# Editing a minibinder against a putative Se/S carrier protein

The target is the putative Se/S carrier protein-like domain-containing protein from Fermentibacteria bacterium.

Target sequence: MADHLYMIFKSMTHVLSAERTARKSGIFCRMVPIPREISTDCGMCISVKTQDGPAFLDAVKEKGLEPERVEEHEGSGPKSRCYYS

Starting binder sequence: QKYRNSKYKLLNAAMRVLANLLEEYEDSFTDDSEKAVYKALNKLFSEFGFKPTSKTRKKLAKLVKVFKKAVEKKGGDGFDELKELIADIIR

Folding the sequences together gives this model.
Amino acid sequence: MADHLYMIFKSMTHVLSAERTARKSGIFCRMVPIPREISTDCGMCISVKTQDGPAFLDAVKEKGLEPERVEEHEGSGPKSRCYYS
Amino acid sequence: QKYRNSKYKLLNAAMRVLANLLEEYEDSFTDDSEKAVYKALNKLFSEFGFKPTSKTRKKLAKLVKVFKKAVEKKGGDGFDELKELIADIIR
Repeated sequence: MADHLYMIFKSMTHVLSAERTARKSGIFCRMVPIPREISTDCGMCISVKTQDGPAFLDAVKEKGLEPERVEEHEGSGPKSRCYYS
Repeated sequence: QKYRNSKYKLLNAAMRVLANLLEEYEDSFTDDSEKAVYKALNKLFSEFGFKPTSKTRKKLAKLVKVFKKAVEKKGGDGFDELKELIADIIR
């Protein structure tokens, strides 16, 4: 059961716009590096609590910002992911 | 006028990325972290139209080293130097 979602956007500009849009809507999120196990592309994405995922998507979609991928994650610690590598 | 607004937006965006990365790496900064910071900034600058030249790459490398020291010292005072370095790159 994942406690966070990673919102993957196609560009850094989209990430920045999405983070700003979500915060204006009162949705807590963090801009974090994309974990390598999710993508080999280097860059940033948005981490948001799983319970806030639908509200986040509604807010950014209203501004024409839709993530290209949404991935589940167990917290922010590499230990939780490295446990199965 | 537009050029000034774009450069100001890039400066603010870069500082925002660095502030988030500082929080992400506050307890752990590795060679992989250093590469991630460099690549994130390079992608951001490229999106604003700044092409990678040898001069730009050297300034970015210096910026990342200053950021690494800021992370290691756990200090916010290094952010003024980071802001000046970014301003120099986009000037």

All structures here are computed, and so is every verdict on whether an edit strengthens, weakens or maintains binding; nothing is measured.

## 1. What happens with V to A at position 17, L to R at 21 and E to Q at 24?

Result: Predicted affinity falls, and the variant has no reliable pose. In the starting design, our first reference, these helix 1 residues all reach the target: V17 grazes M12, L16 and M31, L21 rests on P33 and M44, and E24 forms a salt bridge with R30. Any of the edits could be responsible.

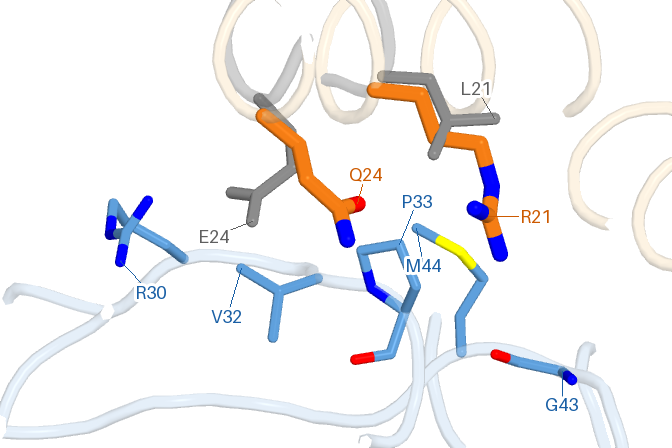
E to Q at 24 and L to R at 21, laid onto the reference pose near target R30, P33 and M44, with old side chains gray, new ones orange and target residues blue. Dashes in these pictures mark polar contacts in a single prediction; a bond that most other predictions lack is treated as absent in the text.

## 2. What does A to S at position 40 do?

Result: Predicted affinity rises, and this variant becomes the reference. Both alanine and serine pack against target M44 from helix 2. The pose shifts and binder K43 loses its packing on target C42, so the contacts leave the gain unexplained.

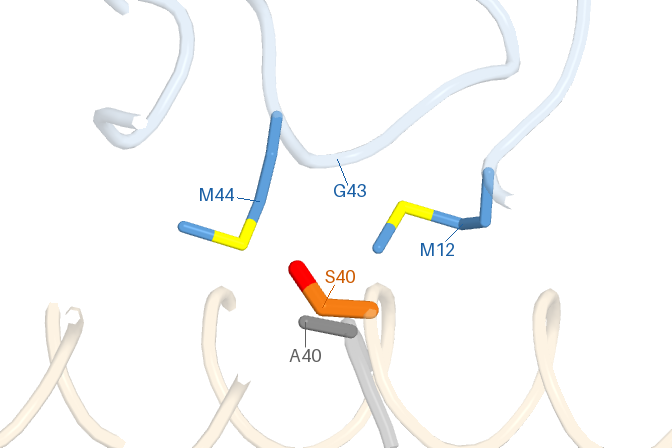
A to S at 40, with target M12, G43 and M44.

## 3. How about N to I at position 42?

Result: Predicted affinity falls. Neither residue holds a steady target contact from this helix 2 position. The pose moves, so the effect may be indirect.

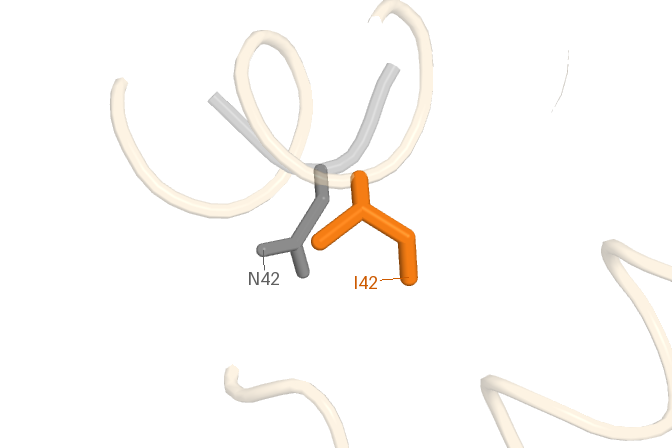
N to I at 42, with no target residue near enough to draw.

## 4. What follows from E to Q at position 47?

Result: Predicted affinity falls sharply, leaving no trustworthy pose. In helix 2 of the reference, E47 hydrogen bonds to the backbone of target M12 and T13, and makes a further hydrogen bond to T13. Glutamine is similar in size but neutral, which suggests that this site needs a charged acceptor.

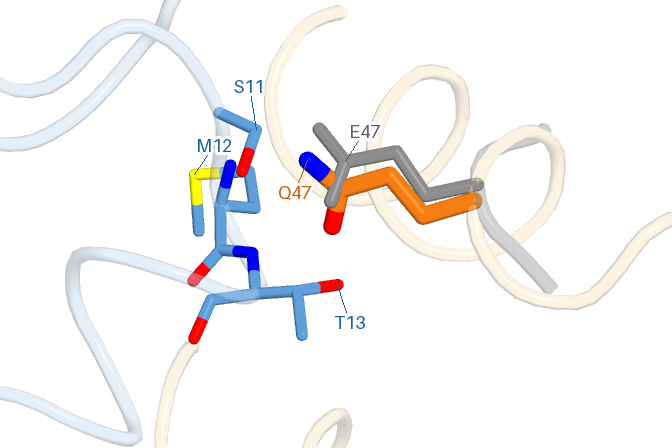
E to Q at 47, laid onto the reference pose by target S11, M12 and T13.

## 5. What does L to R at position 21 do alone?

Result: There is a large fall in predicted affinity, and the complex cannot be modelled with confidence. Leucine in helix 1 covers target P33 and M44, a nonpolar patch that probably offers little compensation for burying arginine's charge.

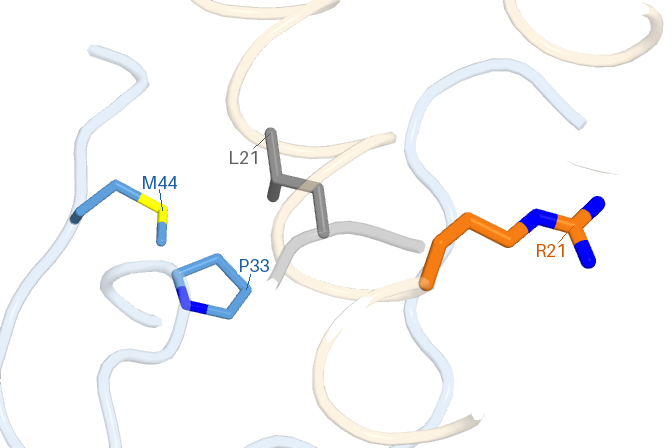
L to R at 21, beside target P33 and M44.

## 6. What happens with S to Q at position 40?

Result: Predicted affinity falls steeply, with no dependable pose. Alanine and serine both fit against target M44, so the longer glutamine may simply run out of room.

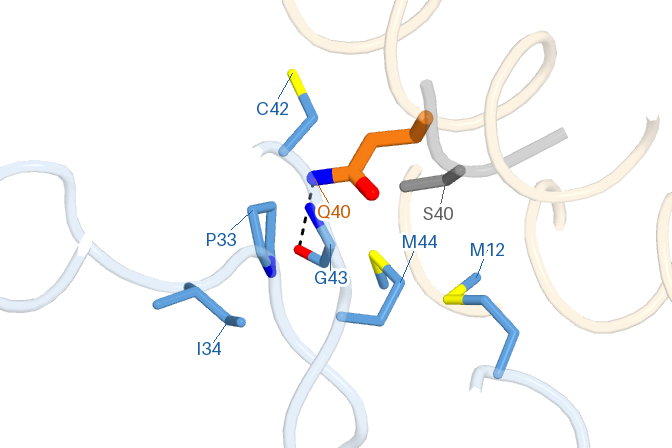
S to Q at 40, among target M12, P33, C42 and M44.

## 7. How about K to R at position 35, A to V at 36 and F to L at 79?

Result: Predicted affinity rises, and all three edits enter the reference. None of the old residues had a steady target contact. In helix 2, V36 now packs on target P33 and R35 brushes target C42, while L79 in helix 4 makes no lasting contact.

The pose also shifts: binder V17 and L44 settle against target L16, and binder K43 hydrogen bonds to the backbone of target C42. Extra nonpolar packing plausibly helps, but no single edit can be credited.

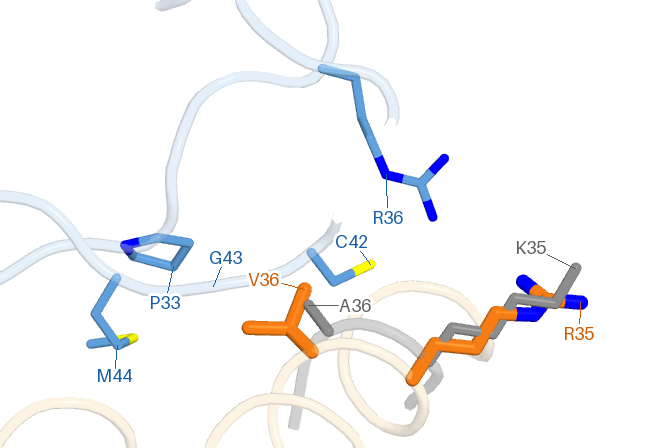
A to V at 36 and K to R at 35, near target P33, R36 and C42.

## 8. What does E to F at position 47 do?

Result: Predicted affinity falls a long way. The binder adopts a different pose, with F47 on target V32 and P33. Phenylalanine's side chain cannot make glutamate's hydrogen bonds to target M12 and T13, which likely anchor the reference pose.

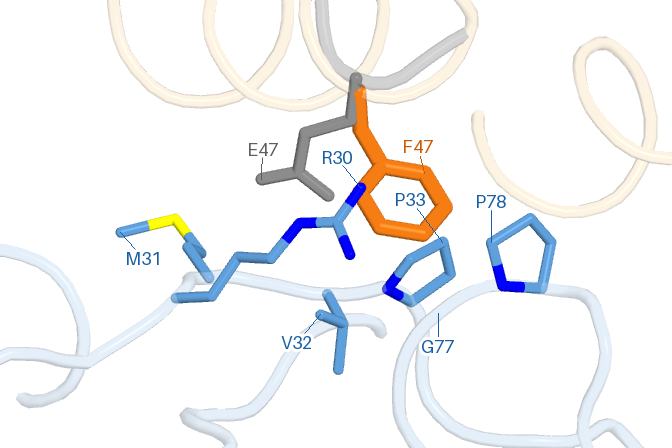
E to F at 47, with the old binder laid onto the new pose near target V32 and P33.

## 9. What comes of S to K at position 6?

Result: Predicted affinity is essentially unchanged, and the reference keeps its serine. This helix 1 position has no steady target contact with either residue, so the added charge apparently matters little.

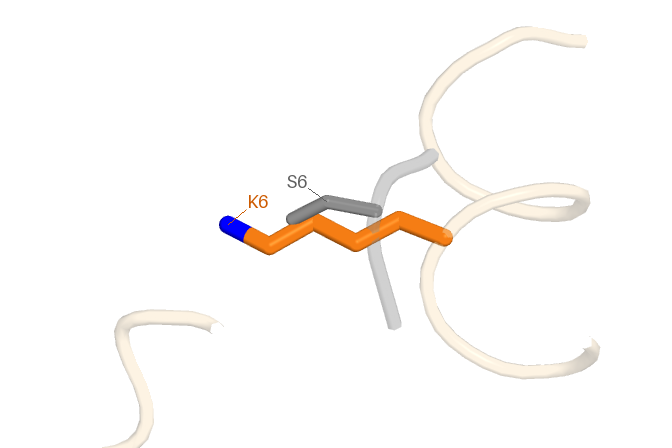
S to K at 6, with no target residue in drawing range.

## 10. What happens with L to I at position 21, Y to F at 25 and K to E at 39?

Result: Predicted affinity falls substantially. In helix 1, I21 keeps target M44 but loses P33, as does the unedited E24; F25 sits on P33 just as tyrosine did. In helix 2, position 39 still packs on target C42 but reverses its charge. Thinner coverage of P33 or the new charge could be at fault, though the edits cannot be separated.

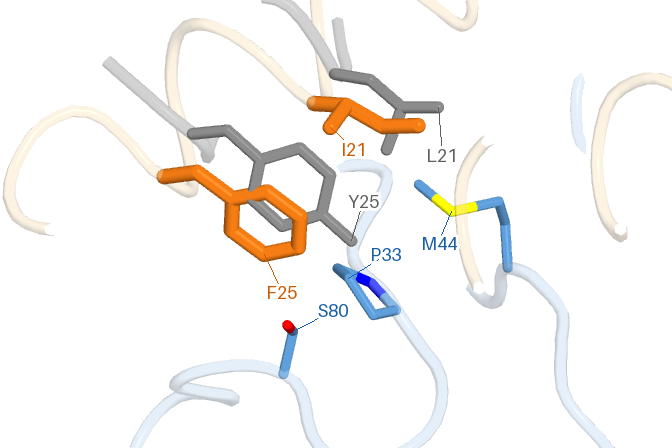
Y to F at 25 and L to I at 21, with target P33 and M44.

## 11. How about K to V at position 39?

Result: Predicted affinity falls heavily, and no convincing pose emerges. K39 lies against target C42 in the reference. Valine is shorter, uncharged and less comfortable in a helix, and any of these differences might matter.

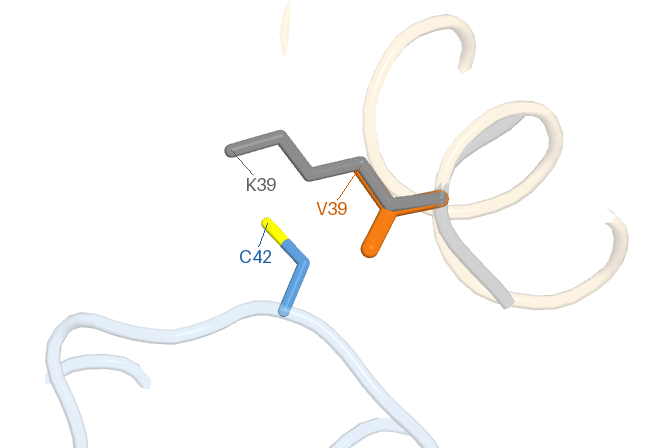
K to V at 39, laid onto the reference pose beside target C42.

## 12. What does V to L at position 36 do?

Result: Predicted affinity falls. Leucine keeps target P33 and adds G43, while binder V17 gains target M12. Binder K39, however, leaves target C42 for T40 and D41, and binder K43 loses both its salt bridge to D41 and its hydrogen bond to the C42 backbone. The extra bulk seems to disturb the grip on this target loop.

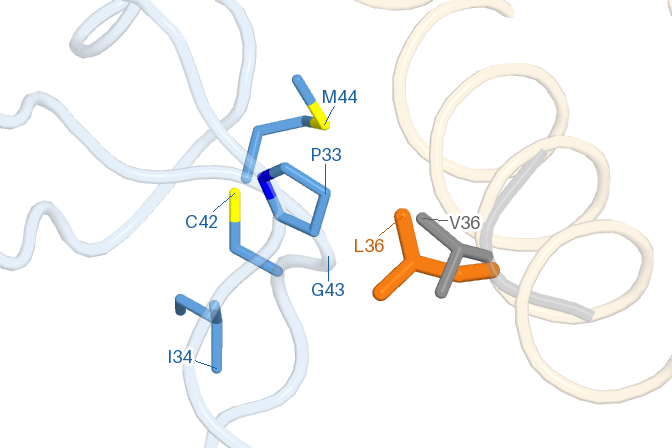
V to L at 36, near target P33, C42 and G43.

## 13. What follows from N to D at position 20?

Result: Predicted affinity falls. This helix 1 residue still packs on target M31, but now places a negative charge near target E19. Repulsion is the likely cost.

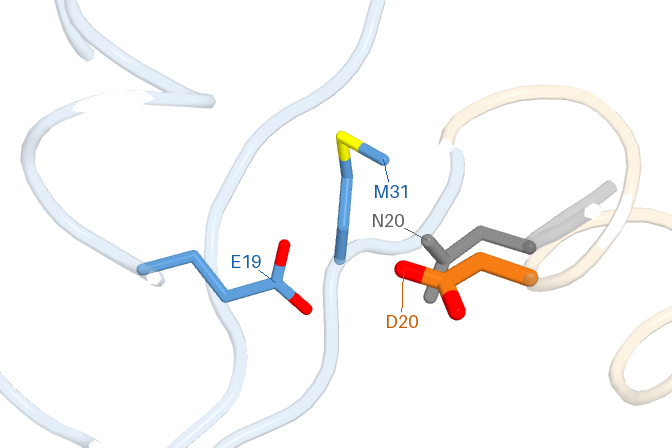
N to D at 20, with target E19 and M31.

## 14. What happens with E to N at position 47?

Result: The fall in predicted affinity is large, and the pose becomes uncertain. Asparagine lacks both the charge and the reach of glutamate. As with glutamine and phenylalanine, losing the carboxylate that meets target M12 and T13 is a plausible cause.

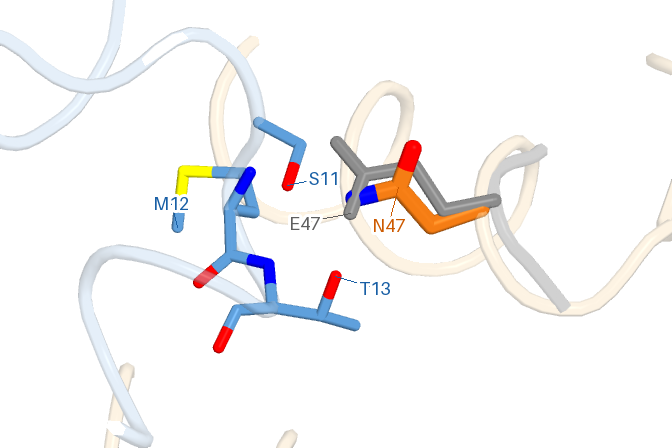
E to N at 47, laid onto the reference pose by target S11, M12 and T13.

## 15. How about V to M at position 17?

Result: Predicted affinity falls markedly. Valine in helix 1 packs on target L16, whereas methionine lies against target M12 and M31 instead. Both are nonpolar, so shape probably matters here, with compact valine fitting better.

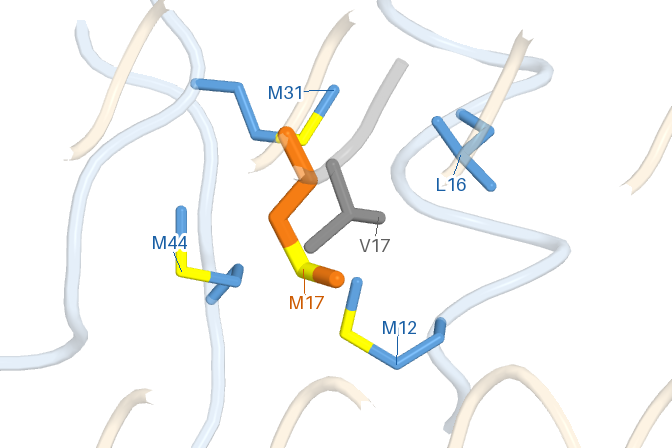
V to M at 17, among target M12, L16 and M31.

## 16. What does N to W at position 20 do?

Result: Predicted affinity rises, making this the reference. Asparagine packed only on target M31; tryptophan spreads across E19, R23, R30 and M31. Its broad ring can lie against the carbon chains of these residues without bringing aspartate's charge, which may explain the gain. Binder V17 also picks up target M12, and binder E23 forms a salt bridge with target R30.

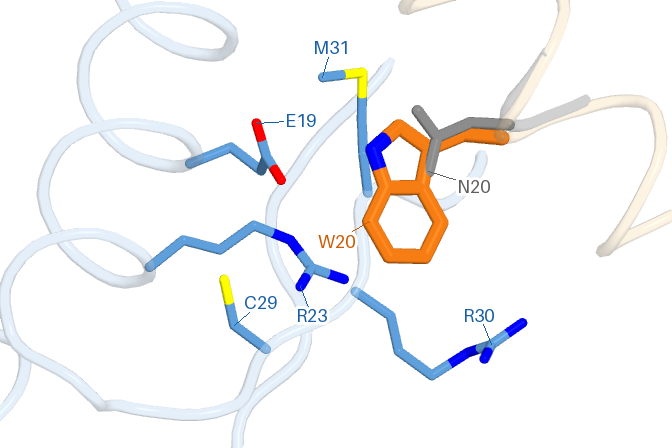
N to W at 20, with target E19, R23, R30 and M31.

## 17. What happens with V to H at position 17, L to K at 21 and L to F at 44?

Result: Predicted affinity falls sharply, and the binder finds no reliable placement. In the reference, V17 and helix 2's L44 share target M12 and L16, while L21 covers target P33 and M44. Added polarity and bulk may both suit these surfaces poorly, but the individual effects are unknown.

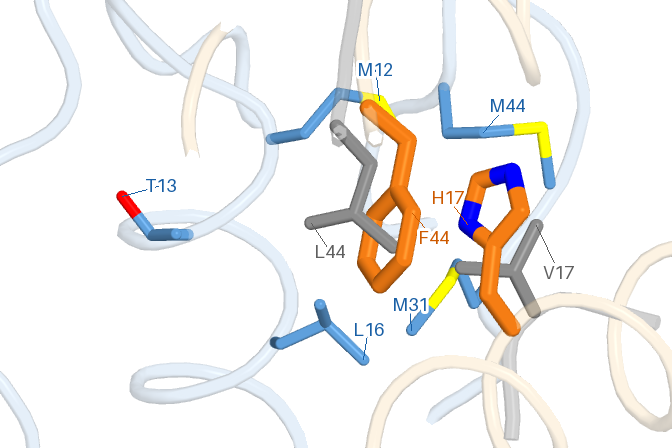
V to H at 17 and L to F at 44, laid onto the reference pose near target M12 and L16.

## 18. How about A to L at position 13, V to A at 17 and F to S at 48?

Result: Predicted affinity falls far below the reference, without a credible pose. Helix 1's A13 only skims target L16, V17 packs on target M12 and L16, and helix 2's F48 rests on target T13. Shrinking the last two may cost packing, and leucine may crowd the site; the variant cannot distinguish these possibilities.

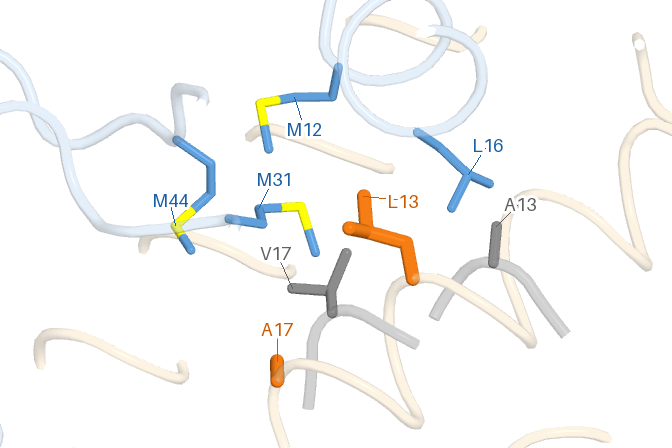
V to A at 17 and A to L at 13, near target M12, L16 and M31.

## 19. What does E to H at position 24 do?

Result: Predicted affinity falls considerably. Glutamate packs on target P33, while histidine only grazes target R30. Binder V17, W20 and L21 also lose target M12, E19 and P33, respectively, suggesting that helix 1 sits less snugly along its length.

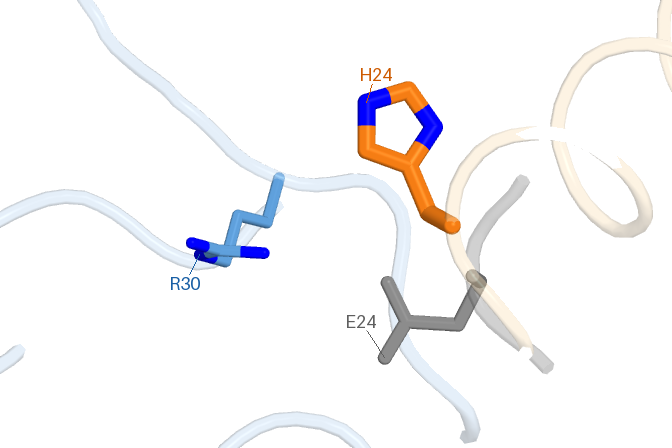
E to H at 24, with the old binder laid onto the new pose beside target R30.

## What this target wants from a binder

The best design is variant 16, with a confidently modelled interface and predicted affinity far above the start. It carries N to W at 20, K to R at 35, A to V at 36, A to S at 40 and F to L at 79.

Final binder sequence: QKYRNSKYKLLNAAMRVLAWLLEEYEDSFTDDSERVVYKSLNKLFSEFGFKPTSKTRKKLAKLVKVFKKAVEKKGGDGLDELKELIADIIR

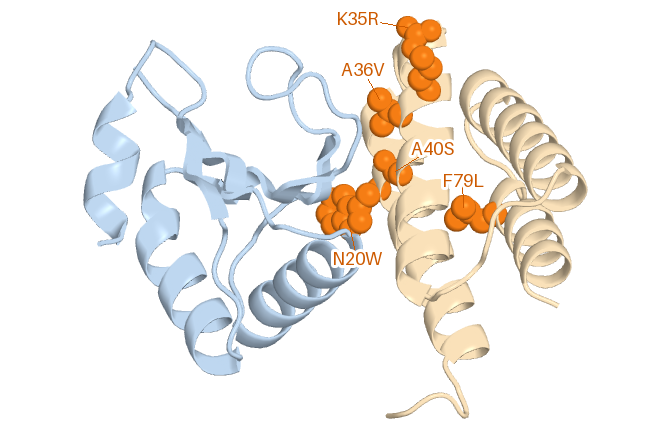
The final complex, with the target pale blue, the binder pale orange and side chains that differ from the start as orange spheres.

The predictions favor a closely fitted nonpolar center on helices 1 and 2. Binder V17 and L44 cover target M12 and L16, while L21 and V36 meet target P33. Position 40 does best with a small serine against target M12 and M44. Position 20 has room for a broad aromatic ring.

Around that center, they favor glutamate at 47 for hydrogen bonds to target M12 and T13, glutamate at 24 against P33, and lysine at 39 against C42. Binder K43 also holds the target's D41 and C42 loop, and R16 and E23 form salt bridges with target E19 and R30, although these three binder positions are never edited.

The computed outcomes argue against replacing E47, putting a positive charge at 21 or a negative one at 20, and lengthening the side chains at 17, 36 or 40.